Q: The target is a bacterial zinc-ribbon domain-containing protein: MRTPAGTECRHYYEDFNRGRQTQECRLIKANTRSLPWTPPLCAKCRVPDVLRANGSPHLRLELTVRKRFGLFTALELTGYCGRHGRPVPDLMRGCEACAAED

The starting design is a 94-residue minibinder: NHYGGMSEEEIRATLGMILHIQIEALHFEPAEEVTERGVAAVRDTFAKNGLRLSDETLAAVQRFLESAAANDADVSYEEFEALFAIVLADAKRN

Here is the predicted structure of the unmutated complex.
């Protein structure tokens, strides 16, 4: 769905039907180690760009809200390849092992 | 107490804010440009508050930002604390 920041993200969900007031990022919702998500965080989120650049069905993303230097809210984005069981250090390029197989 | 026009807490918050802004920019801008701008921002902001940081201290700021760029904009709290200690020690000499 379109985020409050105006970006399109498949992990963003909202429901305001029938008096409901639900907004969530499903990546952060699934991540129990994260601080709470807030809608303005989508303005600095890299996930939409990563998904456009790396369309692999094996990409598994973890998005975390953290405090930087004890004061500043930051987003940490990591990923791993579900097929090769390895971290993907360059999320924009994707898993090197997958690329070699192509 | 104050060092120039800044308390220790203000020095920490100001340094942290400048570095945080530049670390966030590493996702969108060339690392060399971000690093150069970050060092200039630290130098200029502290100078406006009466704290003329040494070239050695500014080189430490540069190395911090270069390390952040090399580690995909990831820096530890310990790395920040180490840099803050250098900046504070420099501020105490002024």
């Amino acid at each position: 769905m379109r985020t409050p920041a105006g970006t399109e993200c498949r992990h963003y969900y909202e429901d305001f039907n029938r008096g409901r007031q639900t907004q969530e990022c499903r990546l952060i919702k699934a991540n129990t180690r994260s601080l709470p998500w807030t809608p303005p965080l989508c303005a600095k989120c890299r996930v939409p760009d990563v998904l456009r650049a790396n369309g692999s069905p094996h990409l598994r993303l973890e998005l975390t809200v953290r405090k930087r230097f004890g004061l500043f809210t930051a987003l940490e984005l990591t990923g791993y390849c579900g097929r090769h069981g390895r971290p993907v250090p360059d999320l924009m390029r994707g898993c090197e092992a997958c690329a070699a197989e192509d | 107490n104050h060092y120039g026009g800044m308390s220790e807490e203000e020095i920490r918050a100001t340094l942290g804010m400048i570095l945080h802004i530049q670390i966030e920019a590493l996702h969108f801008e060339p690392a060399e440009e971000v690093t150069e701008r970050g060092v200039a921002a630290v130098r200029d902001t502290f100078a406006k508050n009466g704290l003329r940081l040494s070239d050695e201290t500014l080189a430490a700021v540069q190395r911090f930002l270069e390390s952040a760029a090399a580690n995909d904009a990831d820096v530890s709290y310990e790395e920040f604390e180490a840099l803050f200690a250098i900046v504070l020690a420099d501020a105490k000499r002024n």

How does it sit on the target?

A: The predictions give it no dependable placement. All structures and binding effects here are computed, not measured.

Q: Would I23W, in the binder's helix 1, bind better or worse than the start?

A: With no reliable contacts for I23 to go on, the prediction is worse. The tryptophan design is also unplaced, so contacts cannot say why. The start remains the template, the best design so far.

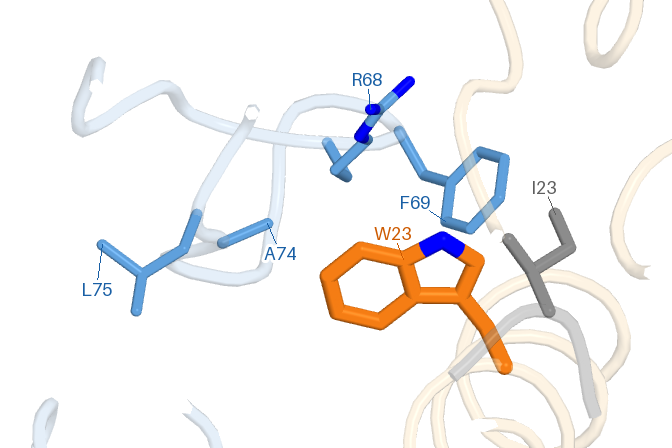
I23W near target R68, F69, A74 and L75, with the old side chain gray, the new one orange and target residues blue. Only one of the repeated predictions is pictured each time, with dashes for its possible hydrogen bonds; the text goes by what most predictions agree on, which may be fewer bonds.

Q: Is A13Y, also in helix 1 and without defined contacts, something I'd regret ordering?

A: No, it improves predicted binding and becomes the template. Y13 rests against target F72, probably offering an aromatic surface that alanine lacks.

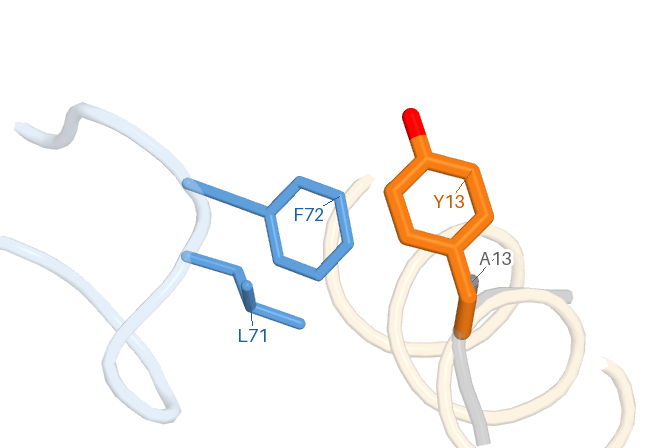
A13Y beside target L71 and F72.

Q: Binder H20, in helix 1, hydrogen-bonds to target R68 and lies against both R68 and F72. Is H20F likely to make the binder stickier?

A: No, it is predicted to be far less sticky, with no settled placement. Phenylalanine keeps a ring but cannot form that hydrogen bond, which may be the cost.

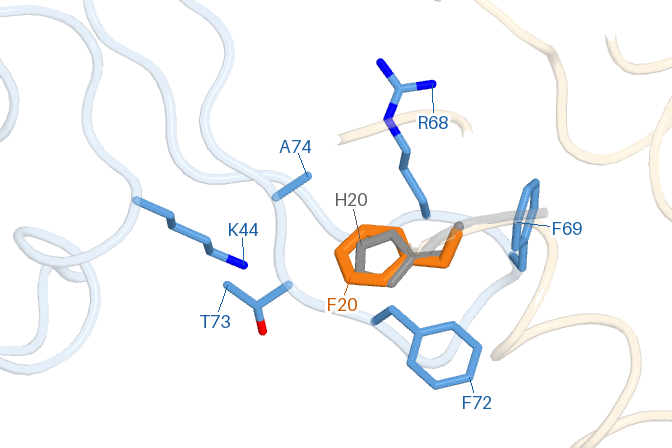
H20F with target K44, R68, F69 and F72.

Q: Binder V75, in a loop, touches target F69. Good or bad for binding: V75A?

A: Good, as modelled, and it joins the template. A75 still meets F69, while binder D74 gains salt bridges to target R66 and R68, and binder I23 loses its F69 contact. The smaller side chain may let the loop approach the arginines.

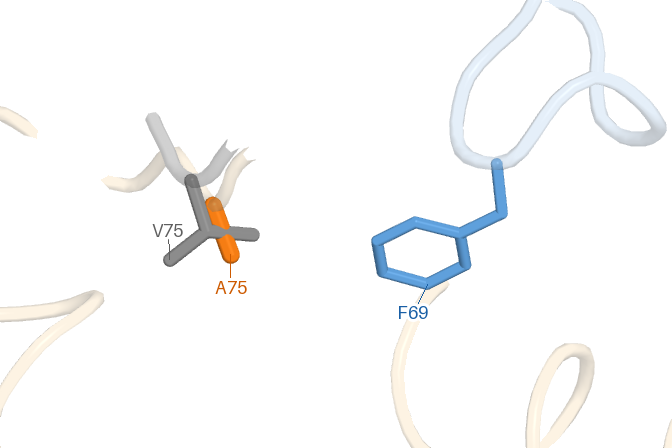
V75A next to target F69.

Q: Briefly, what about H20R, replacing the histidine that bonds to target R68?

A: It greatly impairs predicted binding, leaving the placement uncertain. A long, positive side chain could repel R68.

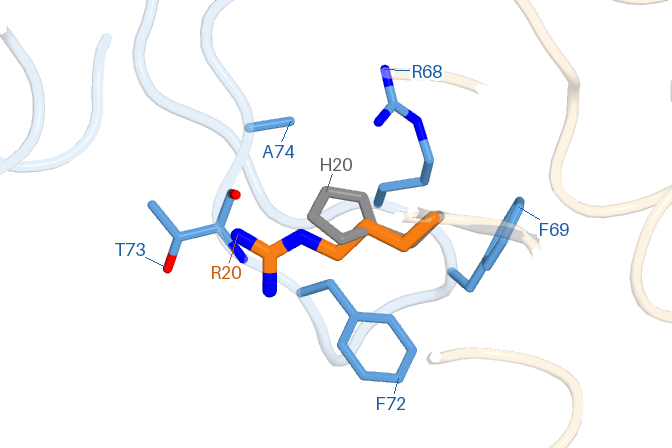
H20R overlaid on the template's pose, near target R68, F69 and F72.

Q: Binder A75 contacts target F69. Does A75L tighten or loosen the modelled complex?

A: It loosens it. The leucine only grazes target R66, and although binder I23 regains F69, both D74 salt bridges disappear. Valine and leucine both trail alanine, suggesting the loop needs a small residue here.

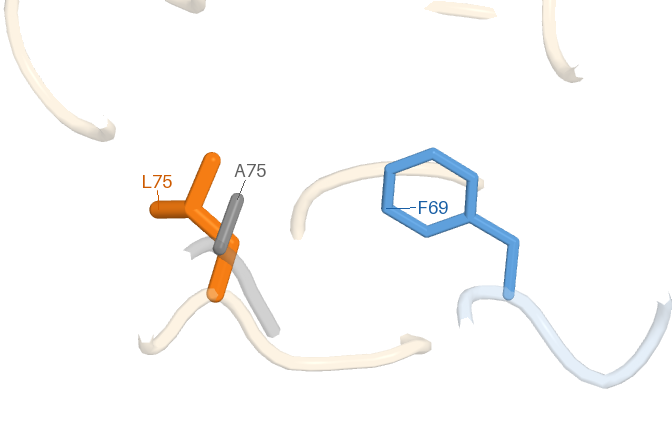
A75L alongside target F69.

Q: Binder F80, in helix 4, also leans on target F69. Would F80Y bind better or worse than the template?

A: Far worse, by prediction, with no clear binding arrangement. The added hydroxyl may be hard to accommodate in a nonpolar contact.

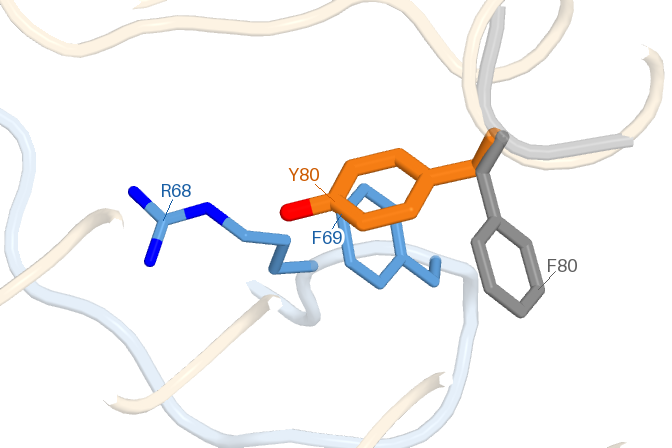
F80Y superimposed on the template's pose, with target R68 and F69.

Q: Would I regret ordering H20S, which removes the ring lying against target R68 and F72?

A: Probably; computed binding gets much worse and the placement becomes unreliable. Serine can hydrogen-bond, but is likely too short to stand in for histidine.

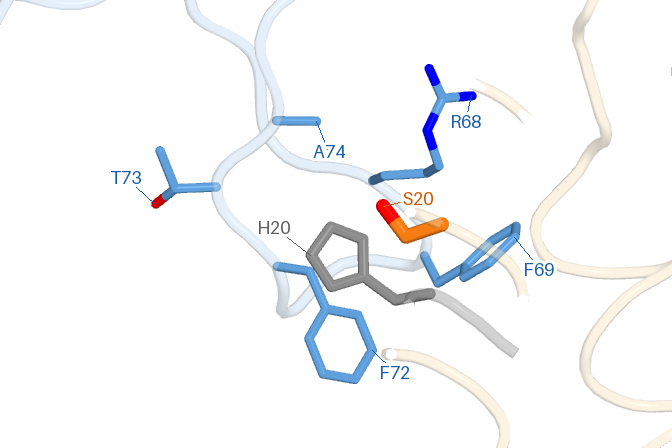
H20S among target R68, F69 and F72.

Q: Binder I23 now rests on target R68. Is I23E likely to be stickier?

A: No, it is expected to be far less sticky, and no definite complex emerges. Glutamate beside arginine looks attractive, but this result and the earlier tryptophan one suggest a preference for a moderately sized nonpolar group.

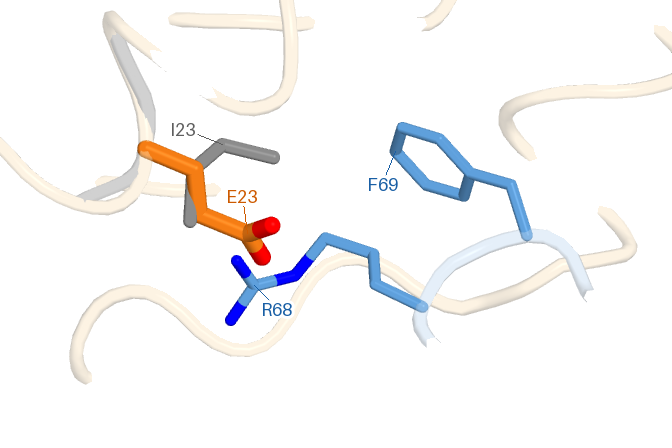
I23E laid onto the template's pose, by target R68 and F69.

Q: Binder Y13 contacts target F72. In helix 1, G16 brushes target F69 and F72, and F28 brushes K44 and R46; binder loop residue A73 just reaches R68. Good or bad: Y13L, G16F, F28E and A73D together?

A: Very bad, in the prediction, with no trustworthy placement. Losing the Y13 ring or crowding position 16 could contribute, but no single substitution can be blamed.

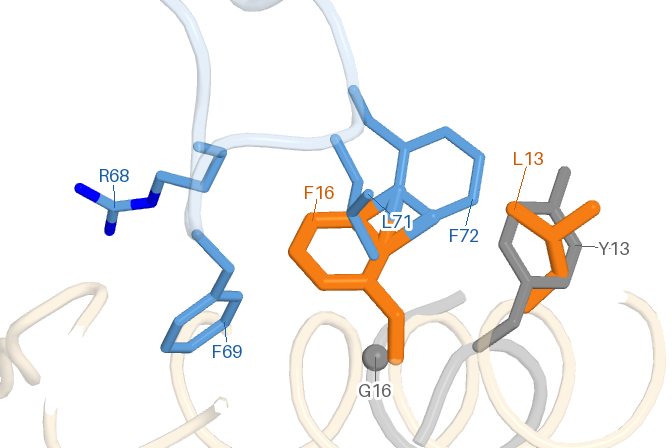
G16F and Y13L with target R68, F69, L71 and F72.

Q: Briefly, how does H20Q fare, putting an amide where histidine bonds to target R68?

A: It sharply impairs modelled binding, and the pose is unresolved. Glutamine has similar reach and can hydrogen-bond, so the ring's shape may matter too.

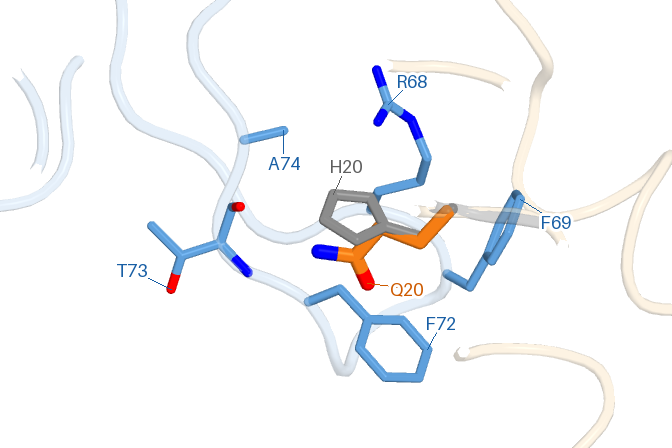
H20Q placed on the template's pose, beside target R68, F69 and F72.

Q: Does H20D, at that same contact with target R68 and F72, tighten or loosen the modelled complex?

A: It loosens it greatly, leaving no reliable contacts. Aspartate complements arginine's charge, but presumably lacks histidine's reach and packing surface.

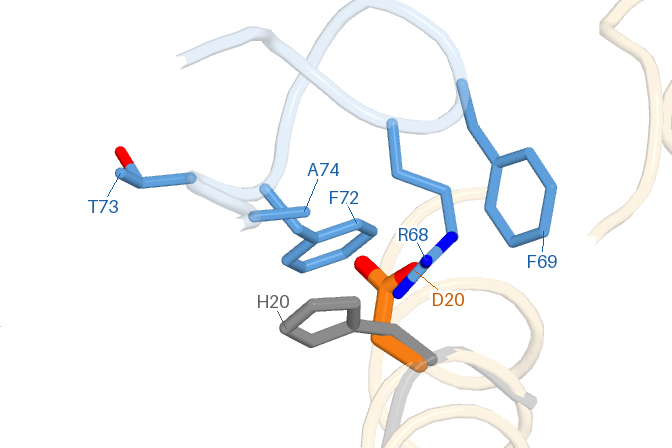
H20D overlaid on the template's pose, with target R68, F69 and F72.

Q: In helix 1, binder H20 and I23 touch target R68, E24 forms a salt bridge with it, and F28 skims K44 and R46. Would H20Y, I23L, E24K and F28L together bind better or worse?

A: Far worse, as computed, with no firm placement. Losing the histidine and putting a positive charge near R68 are plausible causes, though this design cannot separate them.

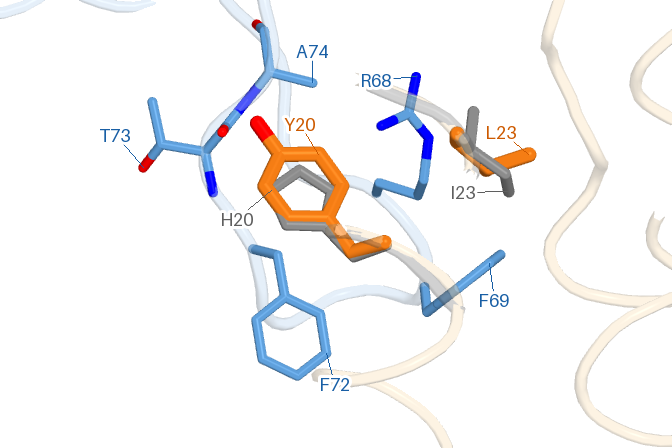
H20Y and I23L superimposed on the template's pose, near target R68, F69 and F72.

Q: Binder L19, in helix 1, sits against target F69. Is L19R an order I'd regret?

A: Probably; predicted binding falls steeply and the binder's position is uncertain. Arginine likely puts a charge where nonpolar packing is needed.

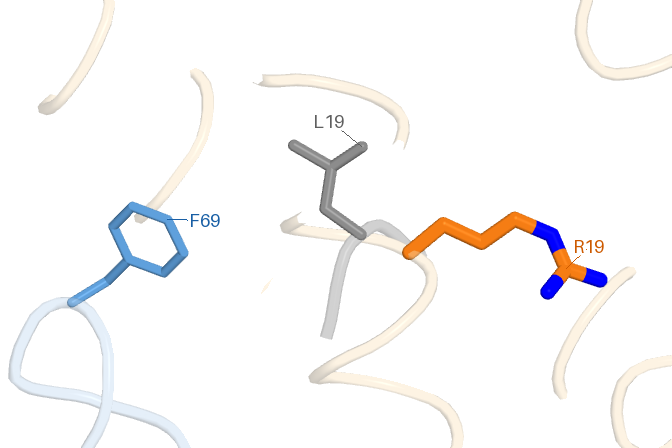
L19R beside target F69.

Q: In the binder's helix 1, M17 touches target F72, E24 pairs with R68, and H27 touches R46. In helix 3, F64 meets target F69. Are M17Y, E24D, H27D and F64I together likely to make it stickier?

A: Yes, far stickier by prediction, and all four enter the template. Y17 keeps the F72 contact, D24 lies against target K44 and forms salt bridges with both K44 and R68, and D27 touches R46. I64 has no consistent target contact. Binder F28 now settles against K44, while H20 stops packing against R68 but keeps its hydrogen bond. Better charge matching and aromatic packing may both help, but no substitution is tested alone.

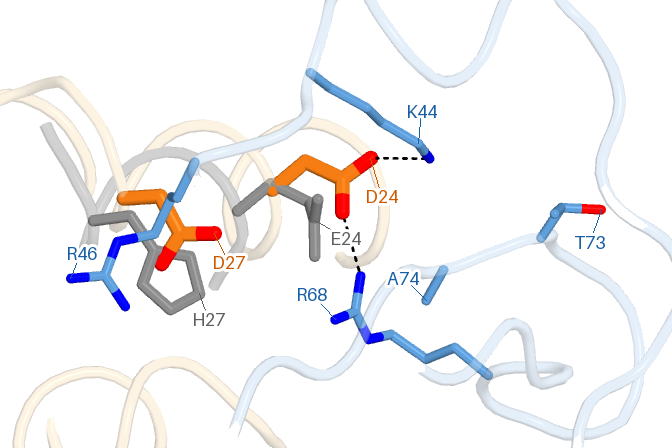
E24D and H27D with target K44, R46 and R68.

Q: Binder G16 only brushes target F69 and F72. Does G16L tighten or loosen the modelled complex?

A: It loosens it, so glycine stays. L16 packs against both rings and binder Y13 gains target L71, so the contacts do not explain the loss. The bulk might strain the fit of helix 1.

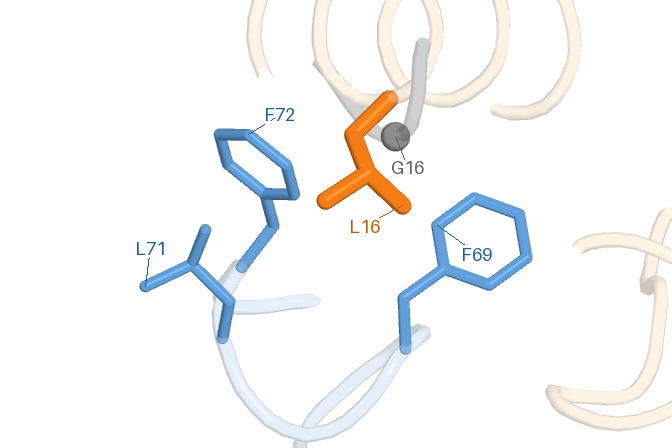
G16L near target F69, L71 and F72.

Q: Which design comes out best overall?

A: The one carrying A13Y, M17Y, E24D, H27D, F64I and V75A. It is predicted to bind far better than the start, with a confidently modelled interface.

Its sequence is: NHYGGMSEEEIRYTLGYILHIQIDALDFEPAEEVTERGVAAVRDTFAKNGLRLSDETLAAVQRILESAAANDADASYEEFEALFAIVLADAKRN

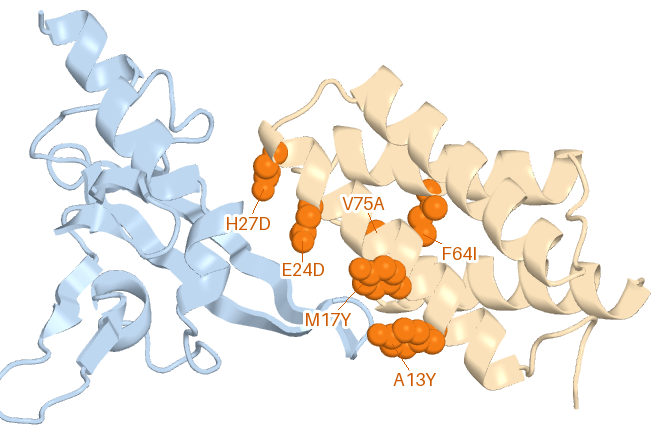
The whole final complex, with the target pale blue, the binder pale orange and side chains that differ from the start as orange spheres.

Q: What does this target want from a binder?

A: The predictions favor aromatic and nonpolar cover for two phenylalanines. Binder Y13, Y17 and H20 meet F72 on a target strand, while L19, A75, Y77 and F80 surround F69 in a target loop. They also favor acidic residues facing the target's positive ones: binder D24 pairs with K44 and R68, D74 pairs with R66 and R68, and D27 sits by R46. Binder I23 adds packing against R68, and F28 against K44 and R46.

On the binder, they favor keeping histidine at 20, where every replacement tried fares far worse, and small residues at 16 and 75. They disfavor arginine at 19, glutamate or tryptophan at 23, and an added hydroxyl at 80.